# Mutating a minibinder against an ArsR/SmtB family transcription factor

The binder covered a largely helical surface of an ArsR/SmtB family transcription factor from Sneathiella, taking in two short helices, the loop between them and part of the neighbouring strands. It was an 82-residue minibinder that made most of its contacts through its first and third helices.

Target sequence: MDTVHIAQTLAELGHQTRLEIFRTLVKAGPAGLSIGDIGSKLGVPASTLGFHIKGLVSVGLISQEKQGRAVICRPELAALTTVIRNLEAECCSEMAVLETEKEEA

Starting binder sequence: SATEELQAREDEVAARGLALLRRARRGGLSEGEKREVRREARRLRRMADEIARVPDPEVMIEYFVAALDDYLVGIEDELRRQ

The two are predicted to dock like this:
Amino acid sequence: MDTVHIAQTLAELGHQTRLEIFRTLVKAGPAGLSIGDIGSKLGVPASTLGFHIKGLVSVGLISQEKQGRAVICRPELAALTTVIRNLEAECCSEMAVLETEKEEA
Amino acid sequence: SATEELQAREDEVAARGLALLRRARRGGLSEGEKREVRREARRLRRMADEIARVPDPEVMIEYFVAALDDYLVGIEDELRRQ
């Protein structure tokens, strides 16, 4: 997973409204929530709700599916876990390298 | 701008739809009040149809339509249960 994708994913979650949408979907579980349900639970303006949802979908943190006229959103927890795991792995590798270089000096 | 005006119309219609849904969910409506709620729901659907006819690539129209439809379906379901 490259730095651009990691940065984009973190940037999307770094917005209060998008984080609240994500957490609300996690609480709802794998069945998800319709767009209307998300809007009613969070009070997000209709004109901006779509942009927030699109942002979360674009980085793979949530999925959406049309069911008739409804749009159902679901959380993609593996996407978040993968980003976190990649950052932890890189951090641990860099710390090990820095520790070795420091000892040789 | 025309985009901002359209978004404001979306927000007004959606907010009214949500408020109407919450009114229906509280219950205690007379038959006359139920008729009033249904009349307002039909008006909101017509306004949404008018908004949806305006082409604007910067407006997320499908999300607005989906949200409002959820509210209007929810309203009718509640009124039938009462």
């Amino acid at each position: 997973m490259d730095t651009v994708h990691i940065a984009q994913t973190l940037a999307e979650l770094g917005h209060q409204t998008r984080l609240e949408i994500f957490r609300t979907l996690v609480k709802a579980g794998p069945a998800g929530l319709s767009i209307g349900d998300i809007g009613s639970k969070l009070g997000v303006p209709a004109s901006t709700l779509g942009f927030h949802i699109k942002g979360l979908v674009s980085v793979g943190l949530i999925s959406q599916e049309k069911q008739g006229r409804a749009v159902i959103c679901r959380p993609e927890l593996a996407a978040l876990t993968t980003v976190i795991r990649n950052l932890e792995a890189e951090c641990c590798s860099e710390m090990a390298v820095l520790e070795t270089e420091k000892e040789e000096a | 701008s025309a985009t901002e005006e359209l978004q404001a119309r979306e927000d007004e219609v959606a907010a009214r739809g949500l408020a109407l849904l919450r009114r229906a969910r509280r219950g205690g409506l007379s038959e006359g009040e139920k008729r009033e709620v249904r009349r307002e729901a039909r008006r909101l659907r017509r306004m949404a149809d008018e908004i949806a006819r305006v082409p604007d690539p910067e407006v997320m129209i499908e999300y607005f339509v989906a949200a409002l439809d959820d509210y209007l379906v929810g309203i009718e379901d509640e009124l039938r249960r009462q």

All structures and effects on binding described here were computed, and none was measured. Each candidate was made from the best design so far, called the template, and compared with it. Mutated residues always belong to the binder.

## Aspartate in place of Gly28 and Tyr63

With aspartate in place of both Gly28 and Tyr63, predicted affinity decreased sharply, and no reliable binding pose emerged. Gly28, in a loop, had made no consistent contact. Tyr63, on helix 3, had packed against the target's Ile35, Gly50 and Ile53 and hydrogen-bonded to its Gln64. Trading that ring for a short, charged group was the likelier cause, although neither mutation was tried alone.

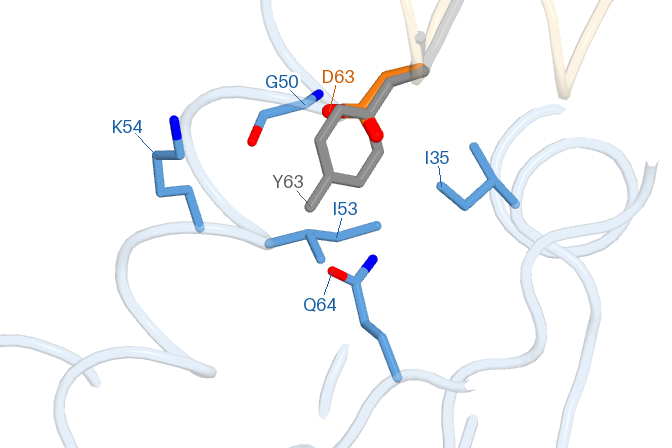
Aspartate in place of Tyr63 near target Ile35, Gly50, Ile53, Lys54 and Gln64, with the old side chain gray, the new one orange and target residues blue. Dashes in these pictures mark polar contacts in a single prediction; the text counts only contacts that most of the models share.

## Aspartate in place of Met60

Aspartate in place of Met60 decreased predicted affinity. From the loop before helix 3, methionine had lain against target Gly50, Phe51 and Lys54. Aspartate formed a salt bridge with Lys54 but gave up that packing, suggesting that nonpolar contact was worth more here than a charge pair.

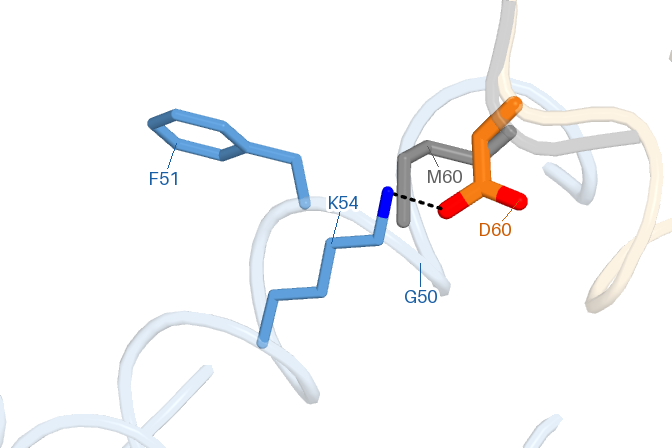
Aspartate in place of Met60, with target Gly50, Phe51 and Lys54.

## Methionine in place of Glu10

Predicted affinity increased with methionine in place of Glu10. The glutamate, on helix 1, had only grazed target Ala46 and Ser47, whereas methionine packed against Ser47. A flexible, uncharged side chain probably settled there more easily than a carboxylate that favors water. This candidate became the template.

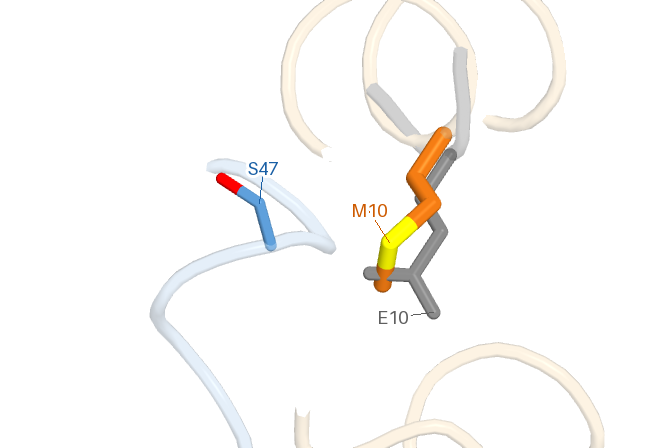
Methionine in place of Glu10, beside target Ser47.

## Tryptophan in place of Tyr71

Tryptophan in place of Tyr71 left predicted affinity essentially unchanged. Tyrosine, on helix 3, had rested on target Gly36. Tryptophan kept that contact, added a hydrogen bond to the Gly36 backbone and reached Gly39. Small gains and losses elsewhere may have offset this, and the template kept its tyrosine.

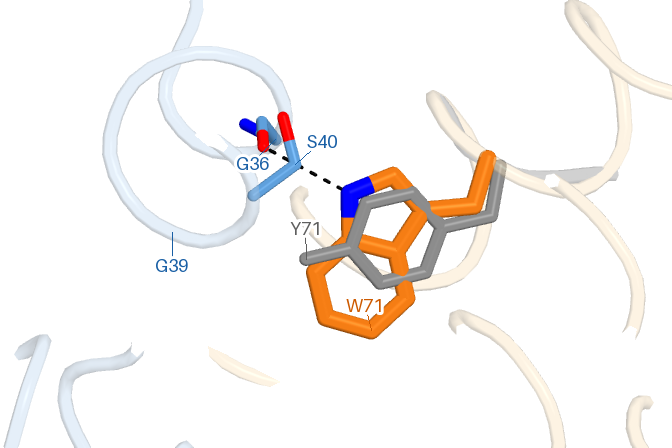
Tryptophan in place of Tyr71, with target Gly36, Gly39 and Ser40.

## Glutamate in place of Asp69 and glutamine in place of Tyr71

A large decrease in predicted affinity followed when glutamate stood in place of Asp69 and glutamine in place of Tyr71. Glutamate preserved the salt bridge from helix 3 to the target's Arg69, but glutamine found no steady partner. The binder's Arg22 also lost a hydrogen bond to the backbone of target Ser40. Glycine leaves backbone exposed for a flat ring to cover, so uncovering target Gly36 plausibly contributed, though the two mutations were not separated.

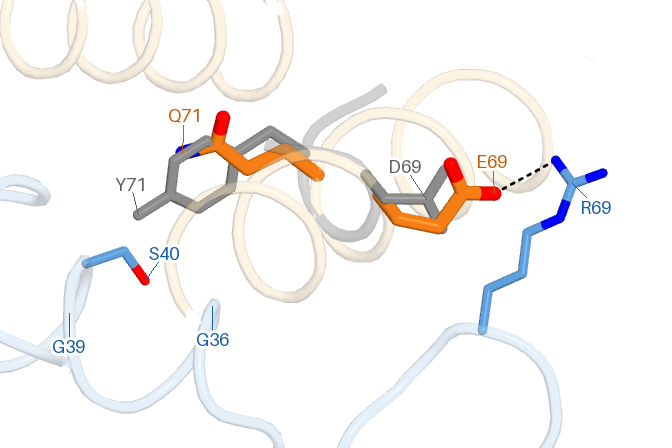
Glutamate in place of Asp69 and glutamine in place of Tyr71, with target Gly36, Gly39, Ser40 and Arg69.

## Serine in place of Gln7 and histidine in place of Asp70

Serine in place of Gln7, combined with histidine in place of Asp70, decreased predicted affinity greatly. On helix 1, serine hardly reached target Ser47, where glutamine had packed. On helix 3, aspartate had hydrogen-bonded to target Ser34 and the Gly36 backbone, while histidine bonded to target Asp37 instead. A carboxylate suits the free backbone NH groups at the start of a helix, which may explain part of the loss.

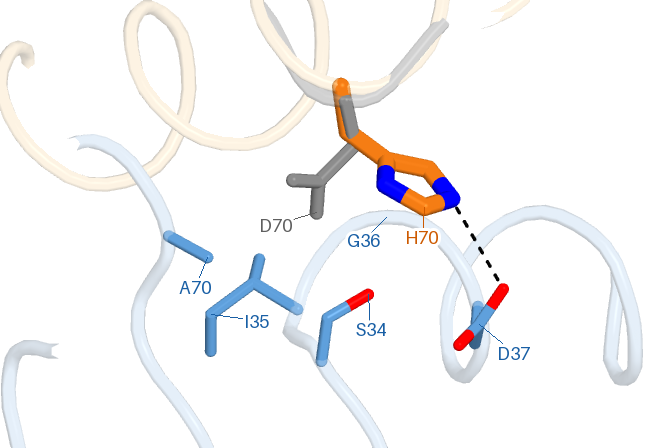
Histidine in place of Asp70, with target Ser34, Ile35, Gly36, Asp37 and Ala70.

## Leucine in place of Ala67

Leucine in place of Ala67 increased predicted affinity. Alanine, on helix 3, had made only glancing contact with target Ile35 and Gly36. Leucine packed against Ile35 and Ala46, apparently filling a hydrophobic space that a methyl group had left open. It joined Met10 in the template.

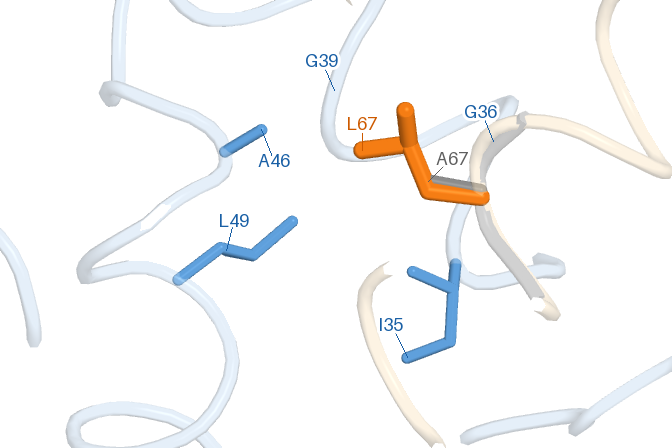
Leucine in place of Ala67, with target Ile35, Gly36, Gly39, Ala46 and Leu49.

## Alanine in place of Met10

Predicted affinity decreased steeply with alanine in place of Met10. The packing on target Ser47 disappeared from this position, leaving a faint touch on Ala46. The benefit of methionine therefore seemed to depend on its reach, beyond simply removing glutamate's charge.

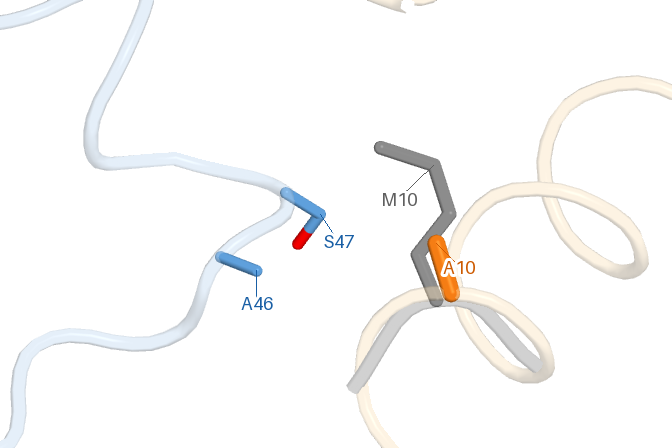
Alanine in place of Met10, with target Ala46 and Ser47.

## Alanine in place of Asp11

Alanine in place of Asp11 caused a large decrease in predicted affinity and left the binding pose uncertain. From helix 1, aspartate had packed on target Pro45 and hydrogen-bonded to the backbone of Ala46 and Ser47, as well as the Ser47 side chain. Alanine can make none of those side-chain hydrogen bonds, suggesting that they anchored the binder.

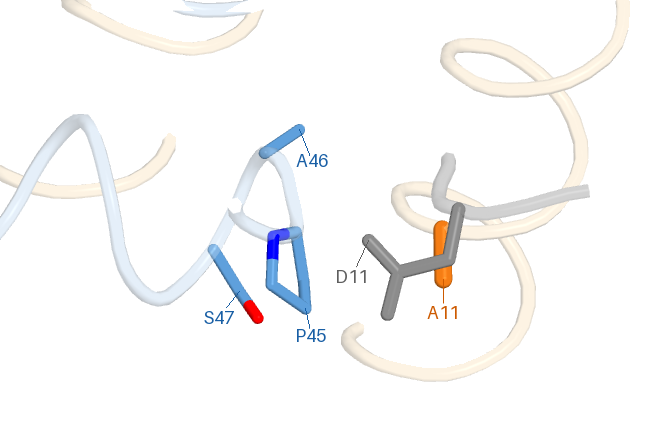
Alanine in place of Asp11, with target Pro45, Ala46 and Ser47.

## Tyrosine in place of Asp11 and Leu67

With tyrosine in place of both Asp11 and Leu67, predicted affinity decreased heavily, and the binder could not be placed with confidence. The candidate lacked both the carboxylate that had bonded to target Ala46 and Ser47 and the leucine that had fitted against Ile35 and Ala46. The rings may have been too bulky, but losing Asp11 could have been enough by itself.

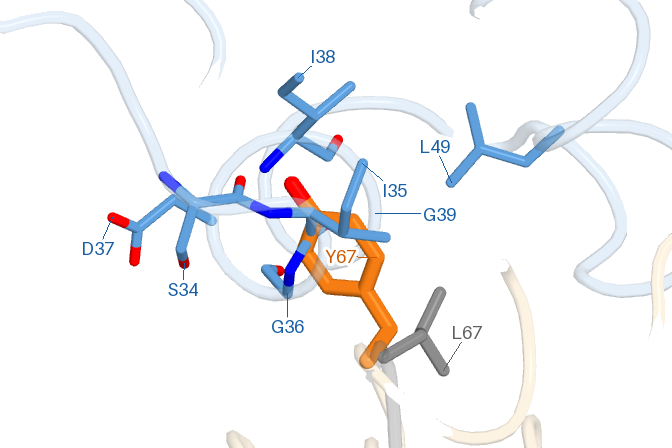
Tyrosine in place of Leu67, laid onto the template's pose, with target Ser34 through Gly39 and Leu49.

## Tryptophan in place of Tyr71, alongside Leu67

On the template carrying Leu67, tryptophan in place of Tyr71 made no appreciable difference to predicted affinity. It again hydrogen-bonded to the target's Gly36 backbone and spread over Gly39, now also reaching Ser40, while binder Leu67 lost its packing on target Ala46. Either ring seemed adequate, and tyrosine stayed.

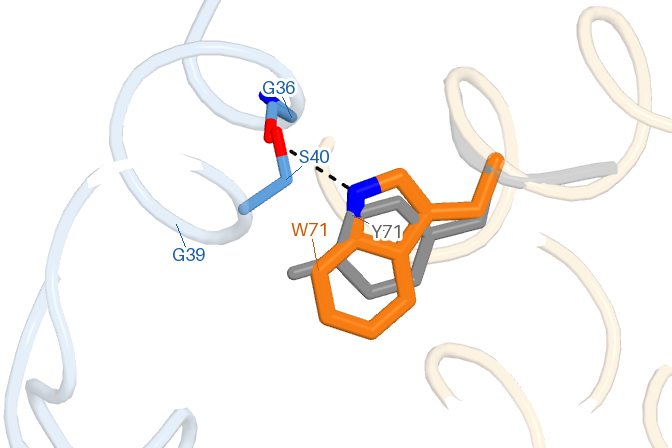
Tryptophan in place of Tyr71, beside target Gly36, Gly39 and Ser40.

## Alanine in place of Gln7 and glutamate in place of Asp11

Alanine in place of Gln7 and glutamate in place of Asp11 together decreased predicted affinity by a wide margin. Alanine scarcely met target Ser47, yet glutamate retained aspartate's hydrogen bonds and packed on Pro45, Ala46 and Ser47. The contacts did not readily explain so large a loss. Shortening Gln7, lengthening Asp11 or both could have been responsible.

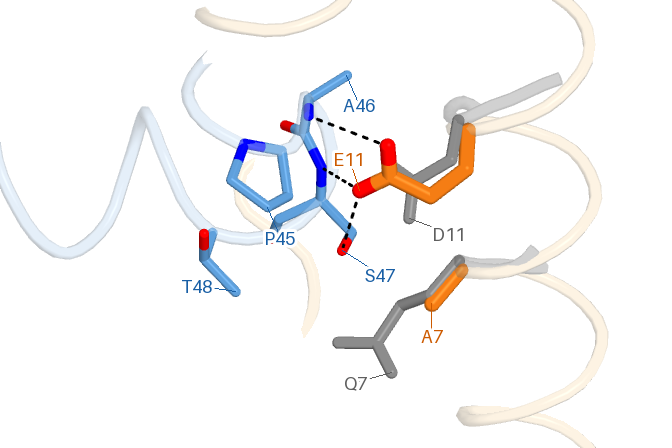
Alanine in place of Gln7 and glutamate in place of Asp11, with target Pro45, Ala46, Ser47 and Thr48.

## Asparagine in place of Arg25

Predicted affinity held about level with asparagine in place of Arg25. The arginine, on helix 1, had just brushed target Ser40, and asparagine made no lasting contact. The position appeared peripheral, and the mutation was not kept.

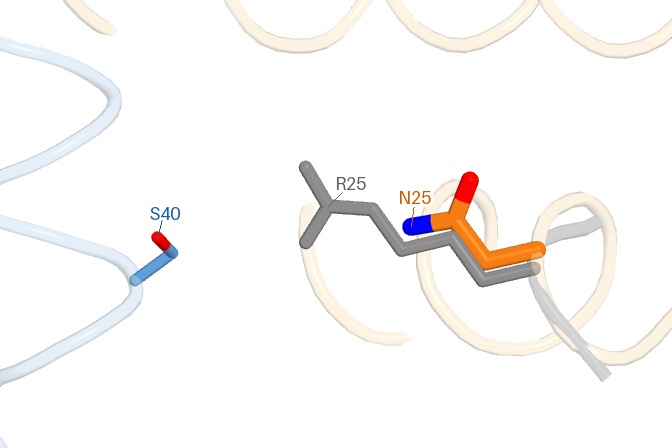
Asparagine in place of Arg25, near target Ser40.

## Glycine in place of Ala14 and proline in place of Met60

Glycine in place of Ala14, paired with proline in place of Met60, increased predicted affinity. Position 14, on helix 1, remained in marginal contact with target Ala46, and proline covered target Gly50, Phe51 and Lys54 as methionine had. New packing appeared elsewhere: the binder's Asp11, Tyr63 and Phe64 met the target's Ser47, Gln64 and Ala46, respectively. Proline may have stiffened the loop, or glycine may have allowed a closer approach. Neither could be credited alone, and both entered the template.

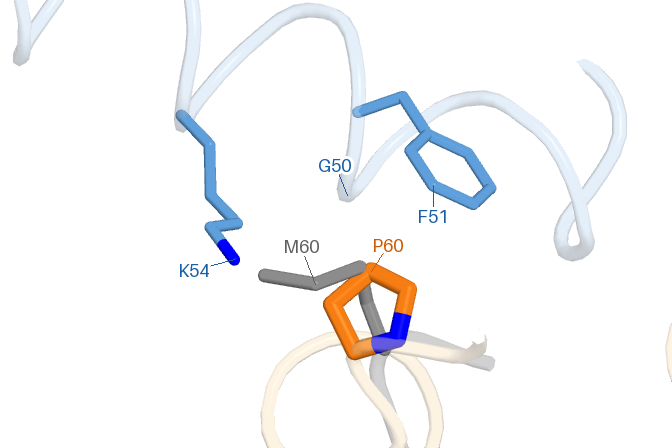
Proline in place of Met60, with target Gly50, Phe51 and Lys54.

## Phenylalanine in place of Pro60 and isoleucine in place of Phe64

Predicted affinity decreased markedly with phenylalanine in place of Pro60 and isoleucine in place of Phe64. Of proline's three partners, phenylalanine kept only target Gly50. Isoleucine, on helix 3, nearly lost touch with target Ala46, and binder Leu67 no longer packed on target Leu49. Both new residues were hydrophobic, so the loss probably reflected shape at one or both positions.

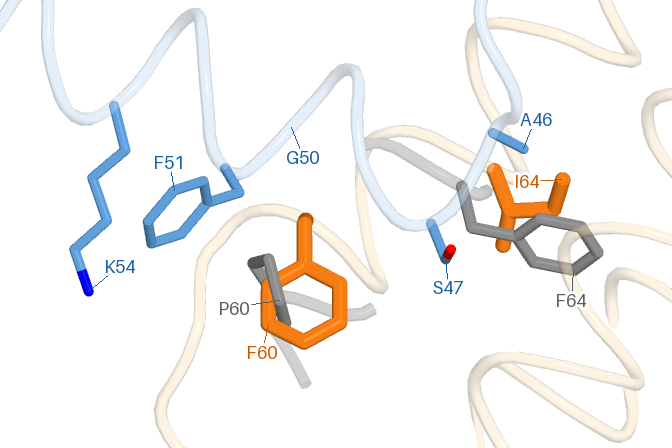
Phenylalanine in place of Pro60 and isoleucine in place of Phe64, with target Ala46, Ser47, Gly50, Phe51 and Lys54.

## Aspartate in place of Leu67

Aspartate in place of Leu67 decreased predicted affinity drastically, leaving no dependable pose. Leucine had sat against target Ile35, Ala46 and Leu49. A carboxylate among these nonpolar residues would likely have to shed its water with no countercharge to compensate.

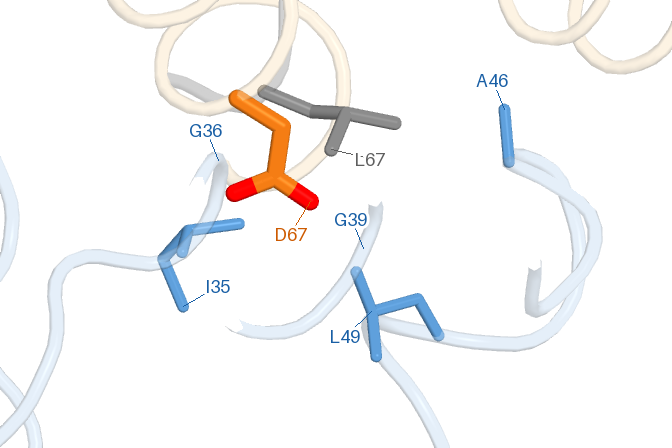
Aspartate in place of Leu67, laid onto the template's pose, with target Ile35, Gly36, Gly39, Ala46 and Leu49.

## The resulting design

The best design carried Met10, Gly14, Pro60 and Leu67. Its predicted affinity was far higher than that of the starting binder, and its interface was modelled with confidence.

Final binder sequence: SATEELQARMDEVGARGLALLRRARRGGLSEGEKREVRREARRLRRMADEIARVPDPEVPIEYFVALLDDYLVGIEDELRRQ

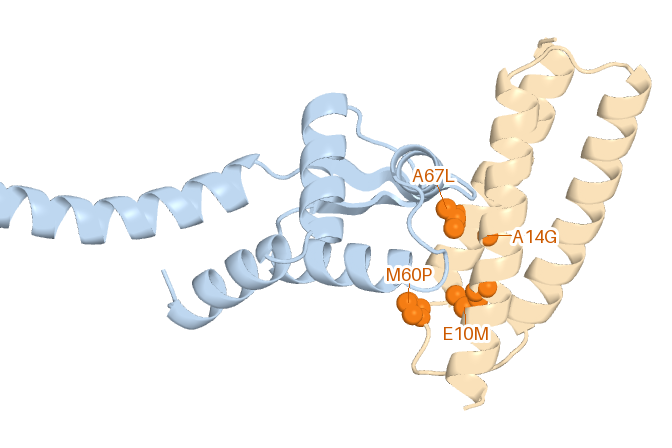
The final complex, with the target pale blue, the binder pale orange and side chains that differ from the start shown as orange spheres.

## What the target wanted from a binder

The predictions favored nonpolar packing flanked by well-placed carboxylates. The clearest preferences in the binder were leucine at 67 against target Ile35, Ala46 and Leu49, aspartate at 11 bonding to target Ala46 and Ser47, and a long, uncharged methionine at 10 over Ser47. Position 60 suited methionine or, together with Gly14, proline against target Phe51. Position 71 accepted either tyrosine or tryptophan over target Gly36.

The predictions also favored keeping the binder's Gln7, Tyr63, Phe64, Asp69 and Asp70, although these were changed only in pairs with other mutations. They weighed against aspartate at the nonpolar positions 60 and 67, and probably 63, and against trimming position 10 or 11 to alanine. An added salt bridge or hydrogen bond did not by itself ensure higher predicted affinity.